Editing a minibinder against a macro domain-containing protein

The target is a macro domain-containing protein from Gammaproteobacteria.

Target sequence: MHFELVQGDLFESSEEGILLTIDGASKGMEGNLARRFARLNPDAWEEVEYEIRYPMPLGTAKLYEIPPDTGCKYKYCFIASTLNHLDVLSDQNKLKVQSSAFRQVLSLAQAHHVRSVSTAILVGGWRIELCTAFAQMVNTYTNAIQTSTSLPRVNVYIMDQNEHEKLIAFTKEYYPNAQVLERSVKII

Starting binder sequence: QVDVTLELTILEYFANGHIKNSEAAEKLIAKVEANIGEFDKDQKSQADDLMKKLKKLLEEAAKKKQ

Here is the predicted structure of the unmutated complex.
Amino acid sequence: MHFELVQGDLFESSEEGILLTIDGASKGMEGNLARRFARLNPDAWEEVEYEIRYPMPLGTAKLYEIPPDTGCKYKYCFIASTLNHLDVLSDQNKLKVQSSAFRQVLSLAQAHHVRSVSTAILVGGWRIELCTAFAQMVNTYTNAIQTSTSLPRVNVYIMDQNEHEKLIAFTKEYYPNAQVLERSVKII
Amino acid sequence: QVDVTLELTILEYFANGHIKNSEAAEKLIAKVEANIGEFDKDQKSQADDLMKKLKKLLEEAAKKKQ
């Protein structure tokens, strides 16, 4: 089991599954990740979006197999509902929604034998503070280890150099057992 | 500025027993206690519960070295 922060472009990743977040209230409310995925993989997105049933409750996730004839390099797409534009949430409730969605992604990956998952930091449309959002993902993954024998490897991508440096400093302060590598940090 | 949400999030990680470093855990407790005036009522209750759990883990780790 493996949780790693990687400096790089999420859409250049090589993991088996990719995690995309949406506003689950209605169709056409794609977040930035889903919108960029759709531009890069239009046939794959058409297949996945057709299967999404709205409304998708906050804090839920679903797994979709991507047909290989779409030319998409990912075999799986996880869709997580992390925003409803009609709701106002406290910071703590935003984190509960985020952790619930991410926990379901981990459960689905385990159940379907997905070995590796690419994701961004799940700041959501609410723009949870970067280090807080990352820390909550670490908490969710670490808690899942306590109840699971086979979780996917999770690679969390951050492209911006300043944000990556902020997370490295944060990691050194709060995750003393983390392994600092050339272009990444292995938290677990 | 004190980021209360961040401190609670990290405190939860430590309180769940993922600490390998008692010094880091004690530093975090001291930081949360110094900042407790910035926490609202529910946040204080949450922080107190997590700190109790973490202090118990530190006591158990200290006994293990004996």

All structures and binding changes described here are computational predictions, and none has been confirmed by experiment.

The first variant carries T9V, in the binder's first helix, and its predicted affinity is higher than that of the starting design. The threonine rests against target A135 and Q136, with a backbone hydrogen bond to target N139. Valine keeps the A135 contact and the backbone bond, though Q136 is no longer a clear partner. The two side chains are nearly the same shape, but valine has a methyl group in place of the hydroxyl, which probably suits the nonpolar surface of A135. Valine also tends to be somewhat more comfortable in a helix. This variant becomes the reference, the design on which further edits are made and against which they are judged.

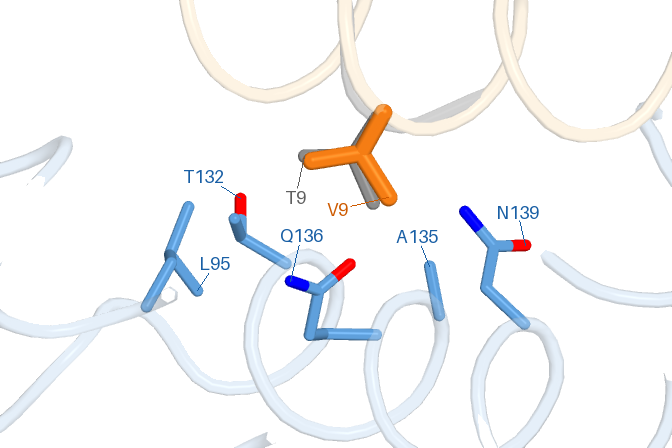
T9V, with the old side chain in gray, the new one in orange, and target residues including A135, Q136 and N139 in blue. Each close-up shows one of several predicted models, with close polar atoms joined by dashes; the text goes by what most predictions agree on, which may be fewer bonds.

With I10L, at the next position in the helix, predicted binding is improved. Both isoleucine and leucine lie against the aromatic rings of target F170 and Y174. The differences appear elsewhere: binder F14 now meets target Y174, and binder A24 meets target P176. Leucine branches one carbon farther from the backbone, and that shape may let the binder settle more closely over this hydrophobic patch. I10L joins the reference.

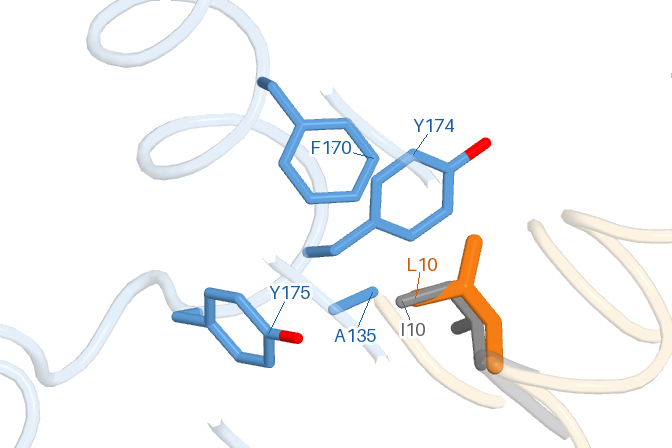
I10L beside target A135, F170, Y174 and Y175.

E12D, also in the first helix, leaves predicted binding unchanged. Glutamate only grazes target N139, as does the shorter aspartate. Binder T5 gains a contact with target L95, while binder N16 loses a hydrogen bond to target N143. Shortening a side chain with so small a part in the interface seems to matter little, and the reference keeps E12.

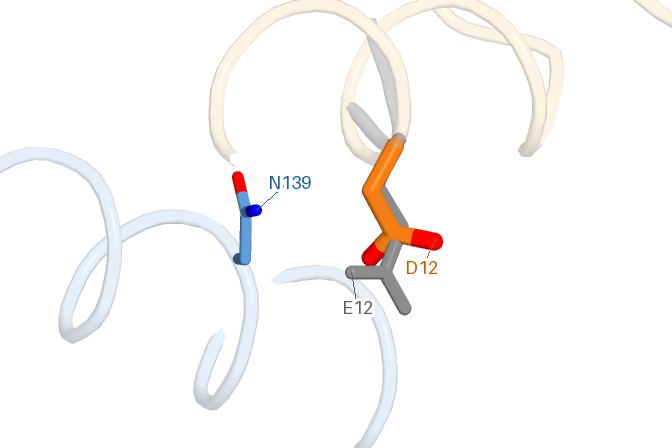
E12D near target N139.

Predicted affinity increases with H18N, in the loop after the binder's first helix. Histidine sits against target T142, whereas asparagine only brushes it, and binder F14 loses its contact with target Y174. These losses do not explain the gain. One possibility is that asparagine, which readily adopts the backbone angles of tight turns, suits the loop better. The edit is carried forward.

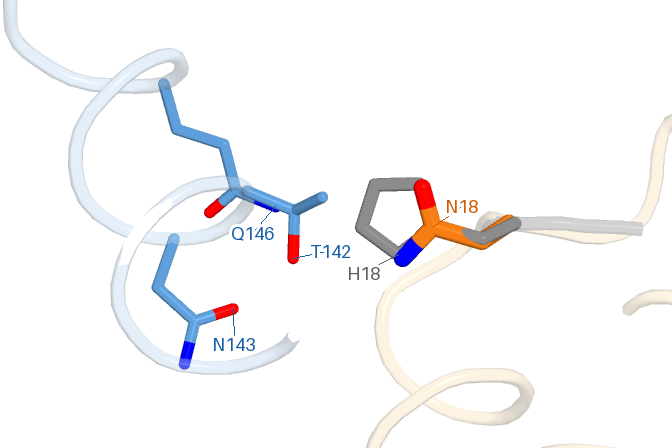
H18N with target T142, N143 and Q146.

L6F, in the first helix, is predicted to be very harmful. Leucine fits against target T132 and F170. Phenylalanine touches both and also reaches target C131 and Y174, but touching more residues need not mean fitting better. The larger, rigid ring probably crowds the site and disturbs the way the helix lies on the target. L6 stays.

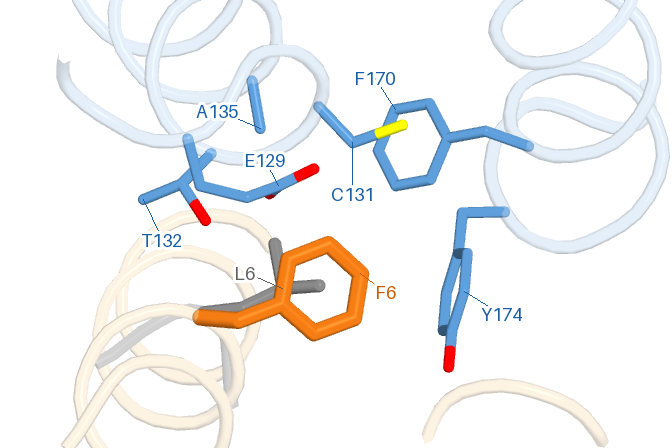
L6F among target C131, T132, F170 and Y174.

Q46S, in the binder's third helix, makes no appreciable difference to predicted affinity. Glutamine forms a hydrogen bond with target Q92, while serine has no lasting contact with the target. A bond between flexible polar side chains is often worth little, because water can satisfy both partners about as well, and that may be the case here. The edit is not kept.

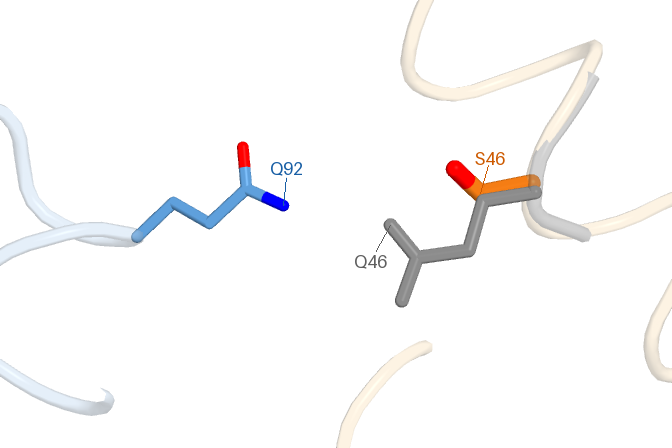
Q46S near target Q92.

Back in the loop, N18Y lowers predicted affinity. Tyrosine turns the asparagine's glancing contact with target T142 into a firm one. Binder Y13 also meets T142, and binder K20 gains both a contact and a backbone hydrogen bond with target N177, while the bond from binder Q46 to target Q92 is lost. Histidine and tyrosine both press on T142 and both fare worse than asparagine, which suggests that a small residue suited to the loop matters more than covering T142. The reference retains N18.

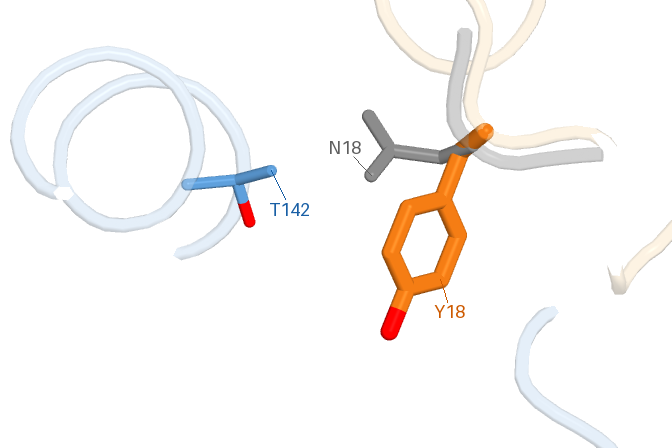
N18Y beside target T142.

The double variant D3N/A24V outperforms the reference in silico. In the binder's N-terminal loop, D3 places a negative charge close to target E129. The neutral asparagine removes that likely repulsion and forms hydrogen bonds with target E129 and T132. In the second helix, A24 only skims target E173, Y174 and P176, whereas the larger valine nestles against the rings of Y174 and P176. Both changes make chemical sense, but they arrive together, so neither can be credited alone. Both enter the reference.

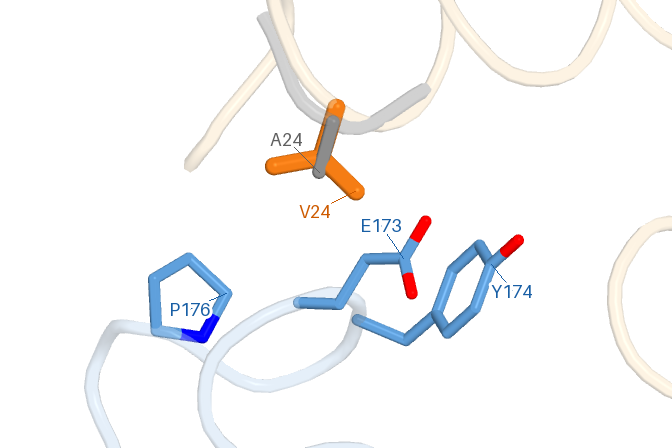
A24V with target E173, Y174 and P176.

For E12R/Y13V, a pair of edits in the first helix, predicted binding is sharply reduced. Glutamate at position 12 lightly touches target Q136 and N139, and arginine remains just as peripheral, grazing only N139. The change at position 13 is larger: tyrosine spans target V138, N139 and Y175, while valine reaches only N139. Binder V9 also loses its backbone bond to N139, and binder N21 loses contact with target P176. New hydrogen bonds from binder N16 and N18 to target T142 evidently do not compensate. Loss of the aromatic ring is the likelier cause, though the charge reversal may contribute. Neither edit is adopted.

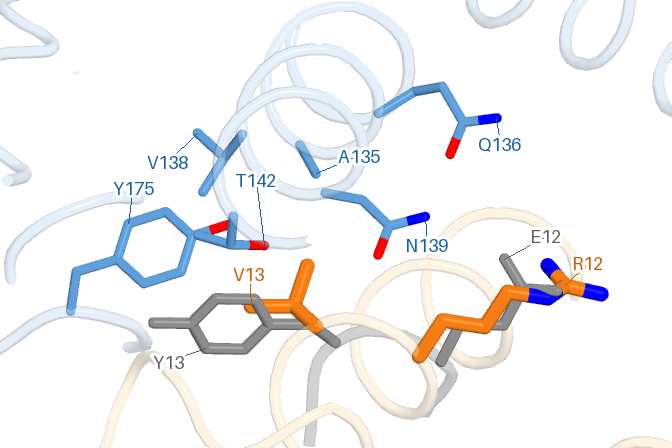
E12R/Y13V with target residues including Q136, V138, N139 and Y175.

Y13A on its own decreases predicted affinity. Alanine gives up the tyrosine's contacts with target V138 and Y175 and scarcely reaches N139. Other contacts shift too: binder V9 loses target Q136, binder V24 loses target P176, and binder N18 takes over from N16 in bonding to target N143. This single edit supports the idea that position 13 needs a large side chain to reach across to V138 and Y175. The tyrosine is retained.

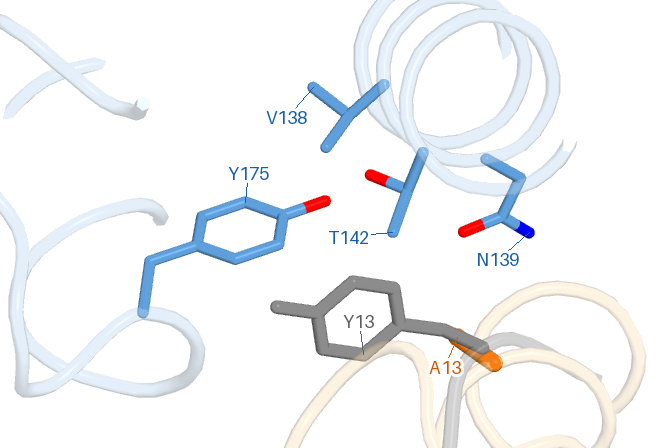
Y13A facing target V138, N139, T142 and Y175.

E12M is predicted to be harmless, though it brings no benefit. Where glutamate brushes target Q136 and N139, methionine brushes only N139. Removing the charge thus matters about as little as shortening the side chain, as expected for a position at the edge of the interface. The reference is unchanged.

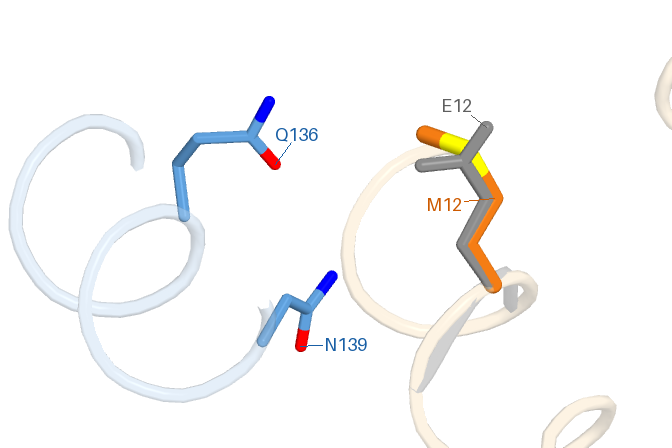
E12M near target Q136 and N139.

V24A/K31H, which alters two positions in the second helix, underperforms in silico. Going back to alanine trades the valine's close fit against target Y174 and P176 for faint contacts with E173 and Y174. Lysine at position 31 donates a hydrogen bond to Y174, whereas the shorter histidine makes no persistent contact with the target. Both edits loosen the modelled hold around Y174, and their shares of the loss cannot be separated. V24 and K31 stay.

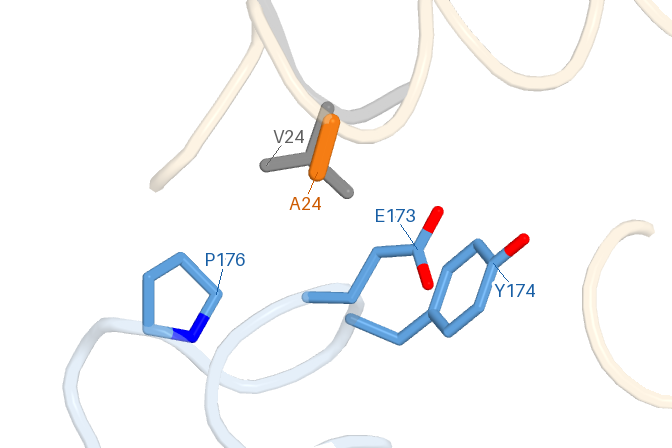
V24A with target E173, Y174 and P176.

Predicted affinity holds steady with Q46E. In the current reference, this third-helix glutamine makes only a marginal contact with target Q92, and glutamate does the same. Together with the serine variant, this suggests that position 46 contributes little. The edit is set aside.

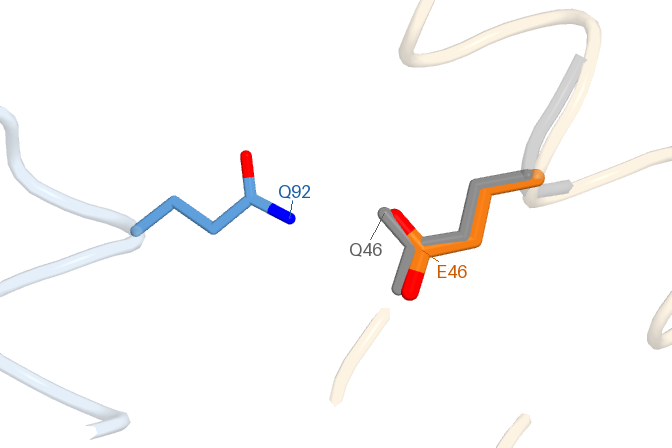
Q46E near target Q92.

T5D/K27R leaves predicted binding about where it was. In the first helix, threonine lies just within reach of target D91, L95 and T132, and aspartate makes closer contact with L95, a poor partner for a charged group. In the second helix, lysine has no consistent target contact, and arginine only approaches target E173, without a salt bridge. Binder K20 gains a contact with target N177, while binder N21 loses one with target P176. Both positions look peripheral, although opposing effects could be cancelling. Neither edit is carried forward.

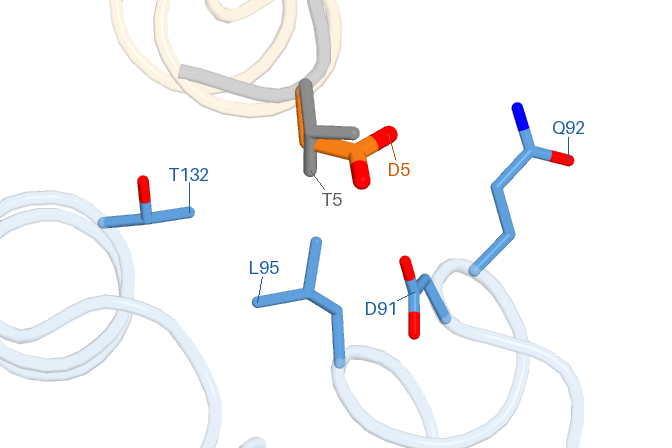
T5D with target D91, Q92, L95 and T132.

L6F/E12R, in the first helix, has lower predicted affinity than the reference. Leucine here already contacts target C131, T132 and F170, and phenylalanine adds Y174. Arginine again only grazes target N139, without the glutamate's light contact with Q136. Binder N3 loses its hydrogen bonds to target E129 and T132, while binder T5 gains a contact with target L95 and binder N16 a bond to target Q146. The earlier result for L6F alone makes the ring the main suspect, perhaps because it displaces the binder's N-terminal end, but the effect of arginine is not isolated. Both edits are dropped.

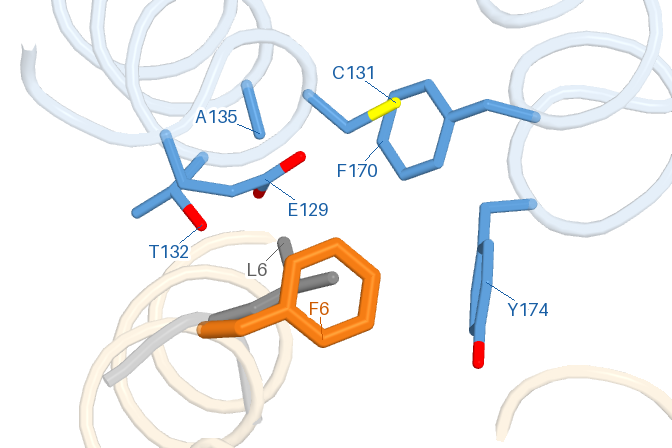
L6F with target E129, C131, T132, F170 and Y174.

The best design overall is D3N/T9V/I10L/H18N/A24V. Its predicted affinity is much higher than that of the starting design, and its interface is modelled with confidence.

Best binder sequence: QVNVTLELVLLEYFANGNIKNSEVAEKLIAKVEANIGEFDKDQKSQADDLMKKLKKLLEEAAKKKQ

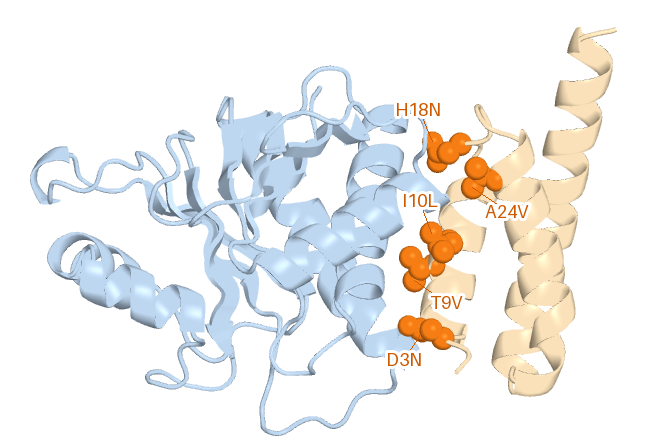
The whole final complex, with the target in pale blue, the binder in pale orange, and the side chains that differ from the start as orange spheres.

Against this target, the predictions favor a first helix with closely fitted hydrophobic side chains: leucine at binder position 6 against target C131, T132 and F170, valine at 9 against A135 and Q136, and leucine at 10 against F170 and Y174. Tyrosine at 13 extends this surface to target V138, N139 and Y175. From the second helix, valine at 24 covers target Y174 and P176 and lysine at 31 bonds to Y174, although the support for these two comes from paired edits.

Around that core, the predictions favor neutral polar residues. Asparagine does best among the residues tried at binder position 18, and it appears preferable to aspartate at position 3, next to target E129, again on the evidence of a paired edit. In the best design, binder N16 also bonds to target N143 and Q146, and binder N21 rests on target P176. Positions 12 and 46 tolerate the single edits tried without gaining from them, and 5 and 27 tolerate their joint edit. The predictions argue against phenylalanine at 6, a small side chain at 13, an aromatic ring at 18 and, more tentatively, a negative charge beside target E129. They also caution against choosing an edit simply because it touches more of the target.